Editing an antibody Fv against a molybdopterin synthase sulfur carrier subunit

The binder covers a mixed surface on the molybdopterin synthase sulfur carrier subunit from Moraxellaceae: an acidic loop, a strand bearing a glutamate and a tyrosine, the start of a helix, and a nonpolar, proline-containing tail.

Target sequence: MSQIIFEFYGRLGKLANESELSLPIETPIVLEQALQQLAELKPDLSENLERCACAIGDELVSRSMLVEANTRVALLPPVAGG

Starting Fv: VH: QVQLQESGPGLVKPSETLSLTCTVSGFSVSRSIWHWVRQAPGKGLEWLGVIYYNGITFYNTPFTSRLTISVDTSKNQFSLKLSSVTAADTAVYYCARLKKTTFDHWGQGTLVTVSS VL: EIVLTQSPDFQSVTPKEKVTITCRASQSLGYDLHWYQQKPDQSPKLLIKHISTLESGIPSRFSGSGSGTDFTLTINSLEAEDAATYYCQQSYGYPFTFGQGTKLEIK

Predicted starting complex, target first:
Amino acid sequence: MSQIIFEFYGRLGKLANESELSLPIETPIVLEQALQQLAELKPDLSENLERCACAIGDELVSRSMLVEANTRVALLPPVAGG
Amino acid sequence: QVQLQESGPGLVKPSETLSLTCTVSGFSVSRSIWHWVRQAPGKGLEWLGVIYYNGITFYNTPFTSRLTISVDTSKNQFSLKLSSVTAADTAVYYCARLKKTTFDHWGQGTLVTVSS
Amino acid sequence: EIVLTQSPDFQSVTPKEKVTITCRASQSLGYDLHWYQQKPDQSPKLLIKHISTLESGIPSRFSGSGSGTDFTLTINSLEAEDAATYYCQQSYGYPFTFGQGTKLEIK
Repeated sequence: MSQIIFEFYGRLGKLANESELSLPIETPIVLEQALQQLAELKPDLSENLERCACAIGDELVSRSMLVEANTRVALLPPVAGG
Repeated sequence: QVQLQESGPGLVKPSETLSLTCTVSGFSVSRSIWHWVRQAPGKGLEWLGVIYYNGITFYNTPFTSRLTISVDTSKNQFSLKLSSVTAADTAVYYCARLKKTTFDHWGQGTLVTVSS
Repeated sequence: EIVLTQSPDFQSVTPKEKVTITCRASQSLGYDLHWYQQKPDQSPKLLIKHISTLESGIPSRFSGSGSGTDFTLTINSLEAEDAATYYCQQSYGYPFTFGQGTKLEIK
């Protein structure tokens, strides 16, 4: 079973009640679809997941990106709209 | 190698607008989150605000009416404007890159003095 | 706004001594507390991220600990080059904030 590892930063960690979570999921997968499965597993995150920024390594990434097995996706605290 | 460099006038008159640019090299401005931080002489670090490459911003509460941060992807730069300055705005201004939740790269800082 | 209060504001220290700097937050931060070092006329430099993880290239004499609202930076055997001002910073949420700083000088 492949997996994607989500890291939770800021208040997302408190809402998730953990600093990271390995989501078992078939890969490759579009990041938005993986986030939807994460939201199903952790419903308290759902609204914040819609608004957070996502990063892989040093870079922000698009939610339309195709992600491979064992990718670490950082979920960053949302900002108020500007 | 990622490098950040602040530029702009070192002297600004009271009531005018302080304008600074951070030039980013070795990394695309469109792929990260960018911040401005300042430090008054002899004082601590003060966080000013953030811009995401897509233009979403958040400004620290004392600055919400005076601060504008913008990004120019064609020049690989982001900028700060602070209107209606007073002597209290005299500080070294730093631009910084956010890697996840920490500032891993900083510019060298530029002193801006507000004086008649 | 999350307020970070450091202690002490200033400390004069002898080389090879152990130095402890504290940072207290006005609310629980989880792991979102970081430490920076700033030498005179230089930009801040990241030392420790997420309470206790040393940034690459930082000497092992630096360590971080704590949880909840109380955090500590420790320098186990001070060297002359460690004379600097140290800041804690939180990334739990915007606006980000810094502690007021702790200045270390060598006797």

HC and LC mark the binder's heavy and light chains, and numbering runs sequentially along each chain instead of following an antibody scheme. Each variant is compared with the template, the best design so far, from which it is made. Every structure and every shift in binding described here comes from computation, with no experimental check.

The first variant combines HC S32→G and HC K100→D. The serine only grazes target D58 and L60, while the lysine, in CDR-H3, forms a salt bridge with target E7 and lies against target Y9 and A74. The modelled interaction gets much weaker, and the template stays. No reliable pose emerges. An acid facing target E7 would plausibly be repelled, though the glycine may also loosen CDR-H1.

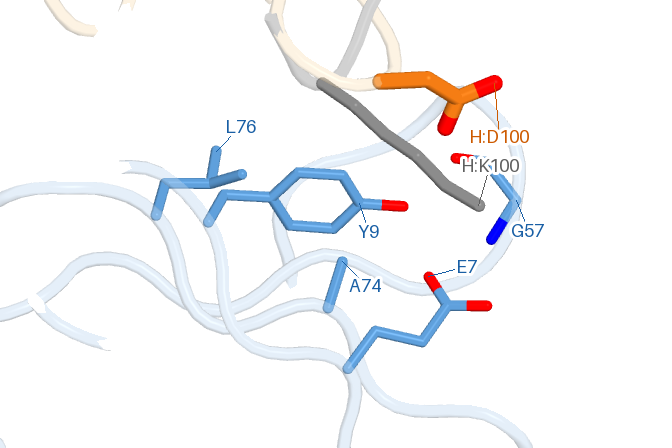
HC K100→D laid onto the template's pose near target E7, Y9 and A74, with the old side chain gray, the new one orange and target residues blue. Only one of the repeated predictions is pictured each time, with dashes for its possible hydrogen bonds; only those that persist from model to model count as bonds in the text.

HC R31→K and HC R97→K exchange two arginines at the acidic loop, where they form salt bridges with target E59 and D58 respectively. This variant comes out ahead in the prediction and becomes the template. HC K31 keeps the packing against target E59 and a backbone hydrogen bond to target L60, but neither lysine makes a salt bridge in this model. The contacts do not explain the gain.

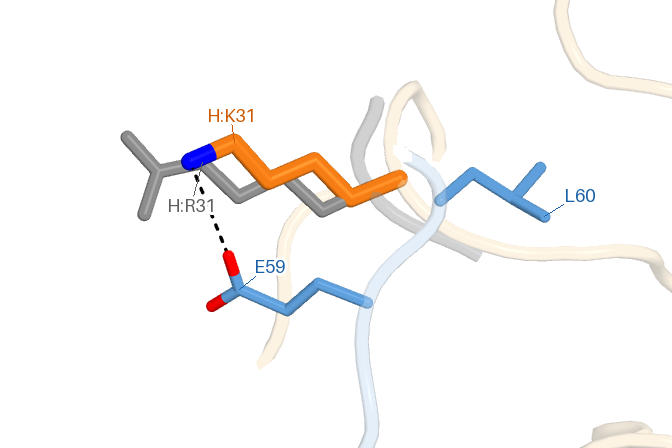
HC R31→K beside target E59 and L60.

Next come HC F27→N, whose ring rests on target D58 and E59, and LC Y94→F, whose ring rests on target V79. The pair is predicted to impair binding severely and is dropped. HC N27 hardly reaches target E59, whereas LC F94 still meets target V79. Lost aromatic packing is a likely cost, despite new contacts elsewhere with target L76 and A80, but the missing tyrosine hydroxyl could also matter.

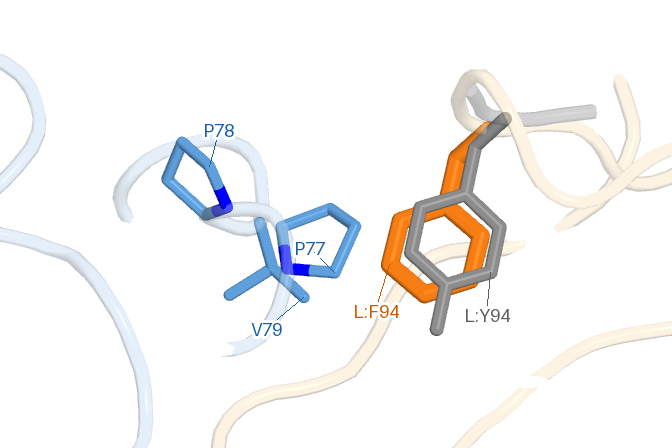
LC Y94→F beside target P77, P78 and V79.

HC K31→N changes, on its own, the CDR-H1 residue that lies along target E59 and bonds to the backbone of target L60. The edit is computed to be unfavorable, so lysine stays. Asparagine preserves the backbone bond, which needs no particular side chain, but loses the packing on target E59. LC Y31 also leaves target S19, and these losses may account for the decline.

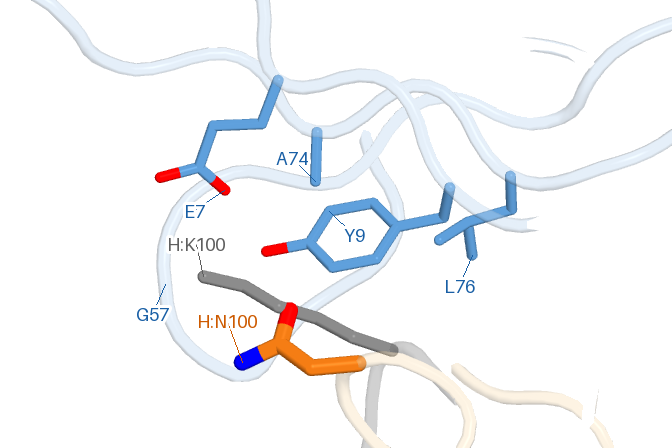
HC K100→N, an edit of the following variant, laid onto the template's pose near target E7, Y9 and A74.

That variant pairs HC I33→W with HC K100→N, replacing an isoleucine against target L60 and the lysine that bridges to target E7. It comes out far behind in the prediction and is discarded, with no dependable pose. Tryptophan may be too bulky, and asparagine cannot supply the positive charge; the two effects are not separated.

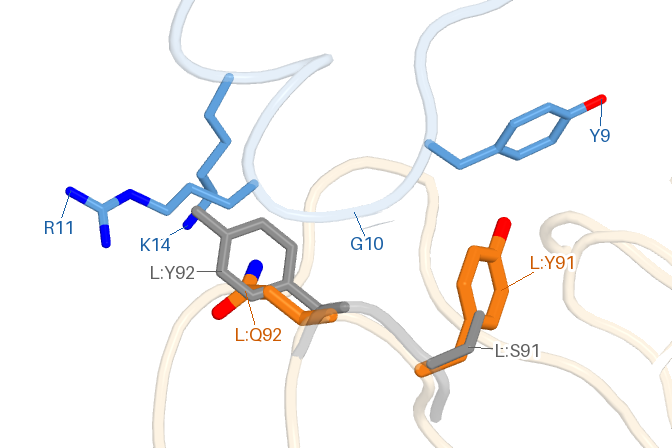
LC S91→Y and LC Y92→Q, the edits of the following variant, near target Y9, G10, R11 and K14.

LC S91→Y and LC Y92→Q alter neighbors in CDR-L3. The serine brushes target G10 and P77, while the tyrosine covers target G10, R11 and K14. Modelled binding gets much weaker, and neither edit is kept. LC Q92 retains a backbone hydrogen bond to target R11 but loses the packing, and LC Y91 makes only glancing contact. A ring at the adjacent position seems a poor substitute, even with a new bond from LC S28 to target K14.

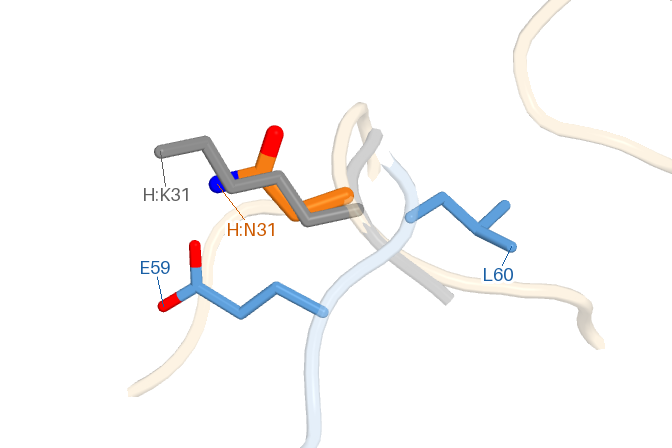
The earlier edit HC K31→N beside target E59 and L60.

LC D32→E lengthens a CDR-L1 acid that touches target G10 and hydrogen bonds to its backbone. The modelled interaction gets stronger, and the edit joins the template. Glutamate makes the same contacts, while HC K99 loses its salt bridge to target D58 and LC Y92 its packing on target G10. The extra reach may allow a more relaxed hydrogen bond, though the contacts alone do not show why it helps.

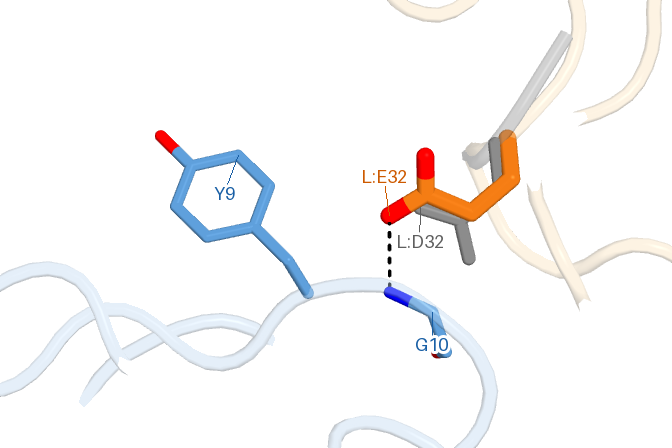
LC D32→E beside target Y9 and G10.

HC Y52→F and LC E32→V each remove a polar group. The tyrosine sits against target A53 and V79 and bonds to the backbone of target P77, and the glutamate bonds to that of target G10. Together they are computed to be strongly unfavorable, leaving the template unchanged. The pose is too uncertain to read. Neither new side chain can hydrogen bond, so losing one or both anchors is a plausible cause.

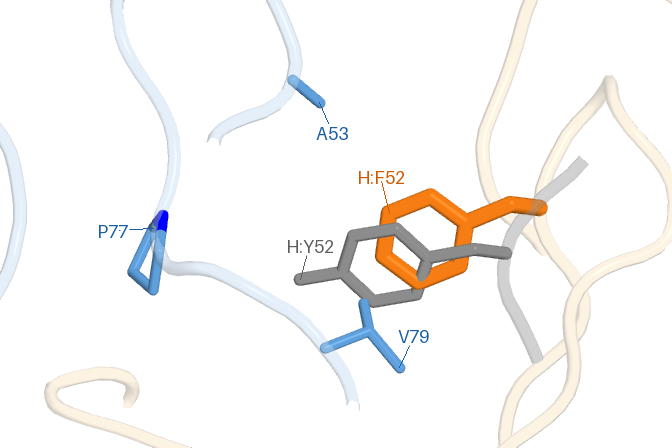
HC Y52→F with target A53, P77 and V79.

HC F58→D replaces a ring touching target V79, and HC K99→R replaces a lysine lying against target D58. The combination is predicted to improve binding and is carried forward. The new HC aspartate still touches target V79 and adds a hydrogen bond to the backbone of target A80. HC R99 forms a salt bridge with target D58, taking over from HC K97, which makes one in the preceding template, and HC D104 no longer crowds that target acid with a like charge. Either edit could supply the gain.

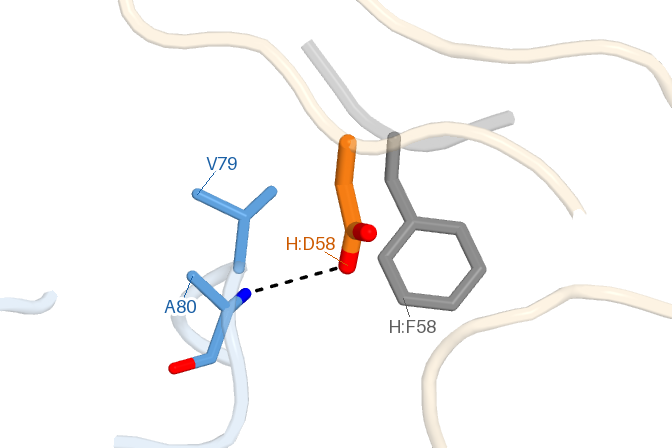
HC F58→D beside target V79 and A80.

HC T101→M puts a longer side chain where threonine contacts target Y9 and P77. Predicted binding is essentially unchanged, so threonine remains. Methionine additionally reaches target L76, but the bond from HC D58 to target A80 disappears, perhaps cancelling the benefit.

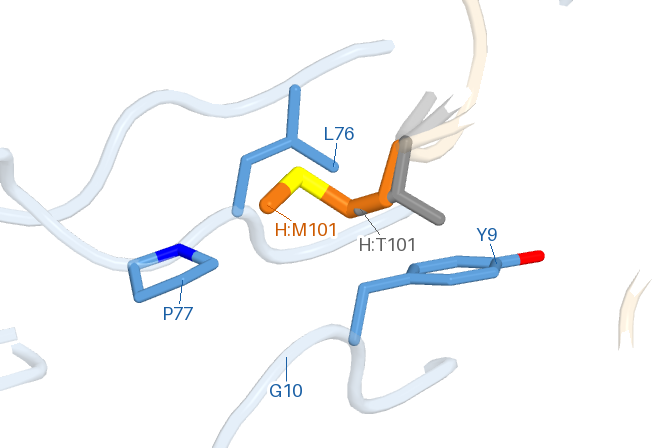
HC T101→M among target Y9, G10, L76 and P77.

HC Y52→F returns, now with LC G30→I. The tyrosine contacts target A53, P77 and V79 as before, and the glycine has no steady partner. This variant comes out ahead in the prediction and becomes the template. HC F52 gives up the hydrogen bond but keeps its packing, and LC I30 settles against target G13 and K14. LC Y31 gains a bond to the backbone of target F8, and LC Y92 regains target G10. Added contact at the helix probably helps. The result also suggests that LC E32→V was the larger problem earlier, although the templates differ.

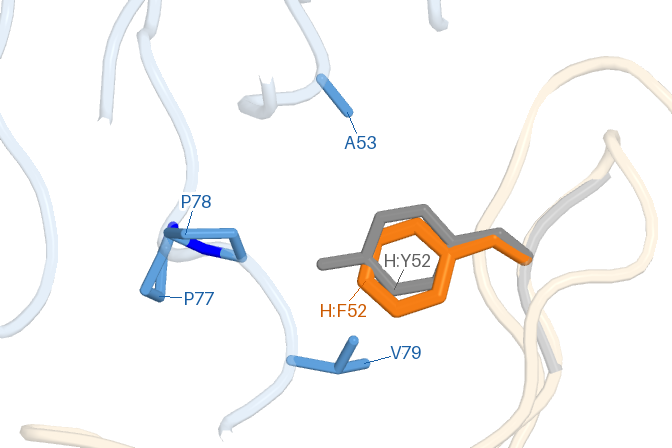
HC Y52→F beside target A53, P77, P78 and V79.

HC D58→Y and LC Y94→E both face the tail, where the aspartate touches target V79 and the tyrosine covers target P78 and V79. The modelled interaction gets far weaker, and the template holds. Both new residues reach target V79, but the contact with target P78 goes, as does HC packing on target A53, L76 and P77. A charge may suit this nonpolar stretch poorly, or the new ring may shift the fit.

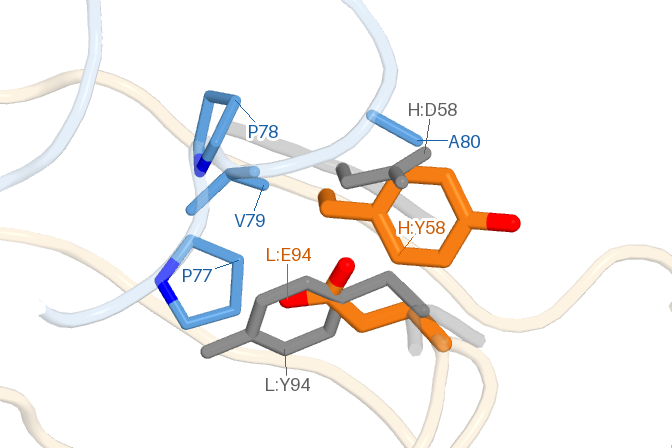
LC Y94→E and HC D58→Y along target P77, P78, V79 and A80.

HC K100→E reverses the charge paired with target E7, while LC Y31→V removes a tyrosine that bonds to target F8 and leans on target S19. These edits are predicted to impair binding and are set aside. HC E100 still contacts target Y9 and L76, without the salt bridge. LC V31 finds no stable contact, and LC I30 loses target G13. Both sites plausibly contribute.

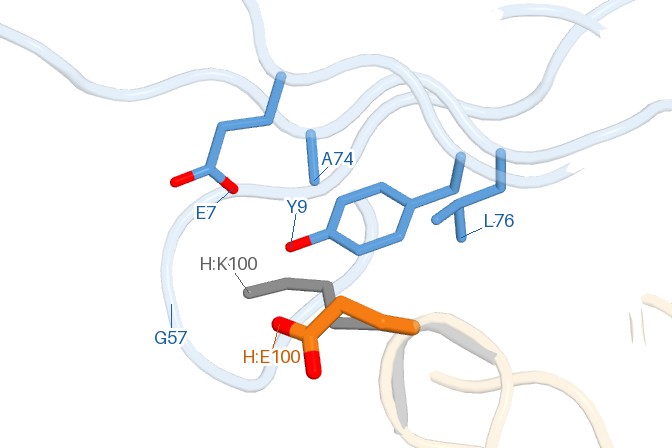
HC K100→E near target E7, Y9, A74 and L76.

HC K100→G strips away the side chain that meets target E7, Y9, A74 and L76, and LC E32→N shortens the one against target Y9 and G10. The variant falls far behind in the prediction and is not adopted. The Fv takes a different pose, with the edited residues only skimming target P28, M65, L66 and E68. Weakening two holds around the same strand probably destabilizes the original arrangement.

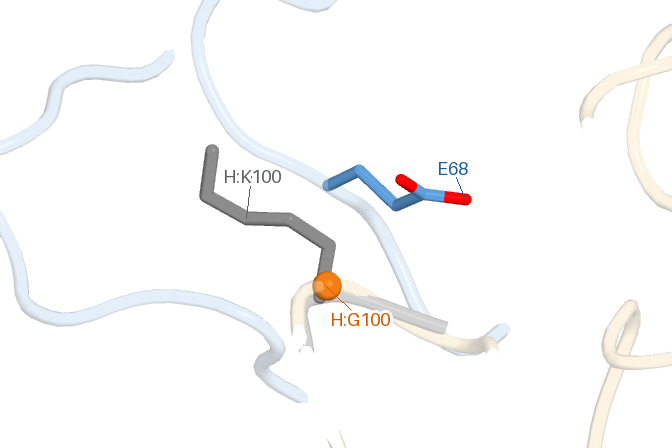
HC K100→G near target E68, with the old binder laid onto the new pose.

HC I56→L rearranges the branching of a CDR-H2 side chain that just reaches target V79. The edit is computed to be about neutral, and isoleucine stays. Leucine rests more fully on that valine, but this may add little because other binder residues already cover it.

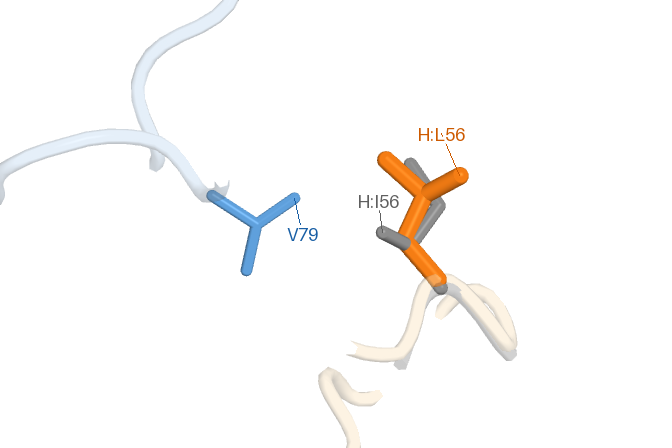
HC I56→L beside target V79.

HC Y53→L replaces a ring lying against target L60. The prediction is roughly level, so the template keeps tyrosine. Leucine makes no lasting target contact, which suggests that the ring's packing contributes little.

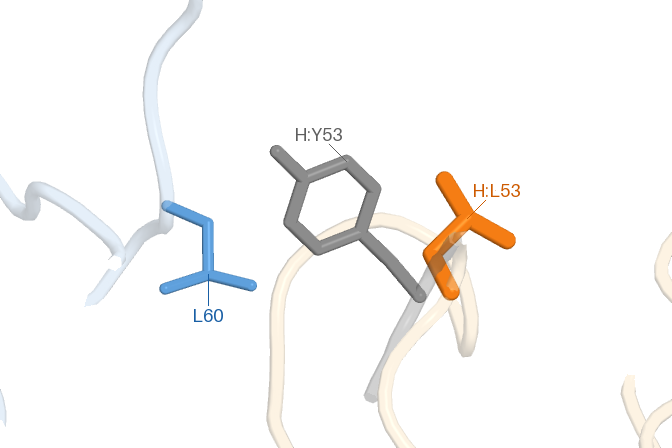
HC Y53→L beside target L60.

HC K31→S shortens a lysine that, in this template, both packs against target E59 and forms a salt bridge with it. Modelled binding stays about the same, and lysine is retained. Serine loses the bridge but keeps the packing and the backbone bond to target L60. Since asparagine loses that packing and fares worse, fit seems to count for more than charge here.

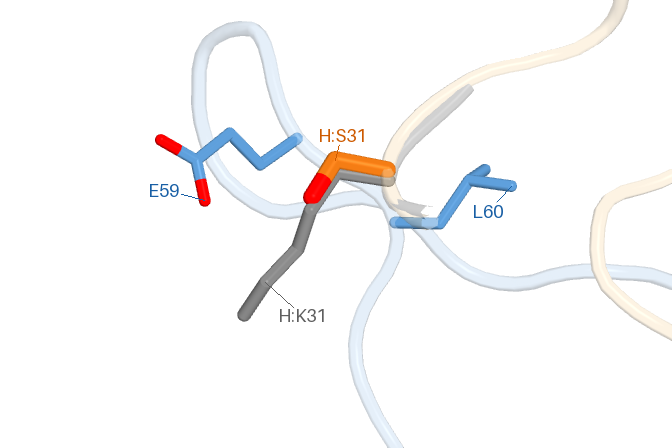
HC K31→S beside target E59 and L60.

The best design overall carries HC R31→K, Y52→F, F58→D, R97→K and K99→R, together with LC G30→I and D32→E. It comes out far ahead of the starting Fv in the prediction.

Final Fv: VH: QVQLQESGPGLVKPSETLSLTCTVSGFSVSKSIWHWVRQAPGKGLEWLGVIFYNGITDYNTPFTSRLTISVDTSKNQFSLKLSSVTAADTAVYYCAKLRKTTFDHWGQGTLVTVSS VL: EIVLTQSPDFQSVTPKEKVTITCRASQSLIYELHWYQQKPDQSPKLLIKHISTLESGIPSRFSGSGSGTDFTLTINSLEAEDAATYYCQQSYGYPFTFGQGTKLEIK

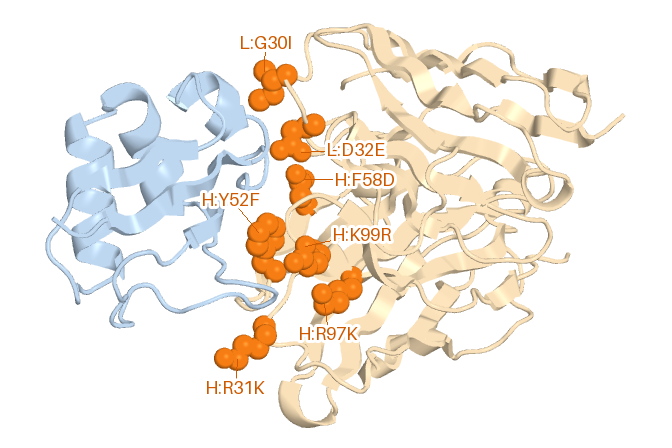
The whole final complex, with the target pale blue, the binder pale orange and side chains that differ from the start as orange spheres.

Along the target's strand and helix, the predictions favor a long positive side chain at HC 100 facing target E7, and glutamate at LC 32 bonding to the backbone of target G10. They also favor designs with tyrosines at LC 31 and 92 and a nonpolar side chain at LC 30. At the acidic loop, the preferred arrangement has arginine at HC 99, a ring at HC 27, and a residue at HC 31 that fits against target E59 while pairing backbones with target L60. The tail is best covered by rings at HC 52 and LC 94, with aspartate alongside at HC 58. HC 53, 56 and 101 tolerate the nonpolar replacements tried.

Many of these preferences rest on paired edits, so individual contributions remain uncertain. Taken together, the predictions argue against removing or reversing the charge at HC 100, shortening LC 32, and trading the rings at HC 27 or LC 31, 92 and 94 for smaller or polar side chains.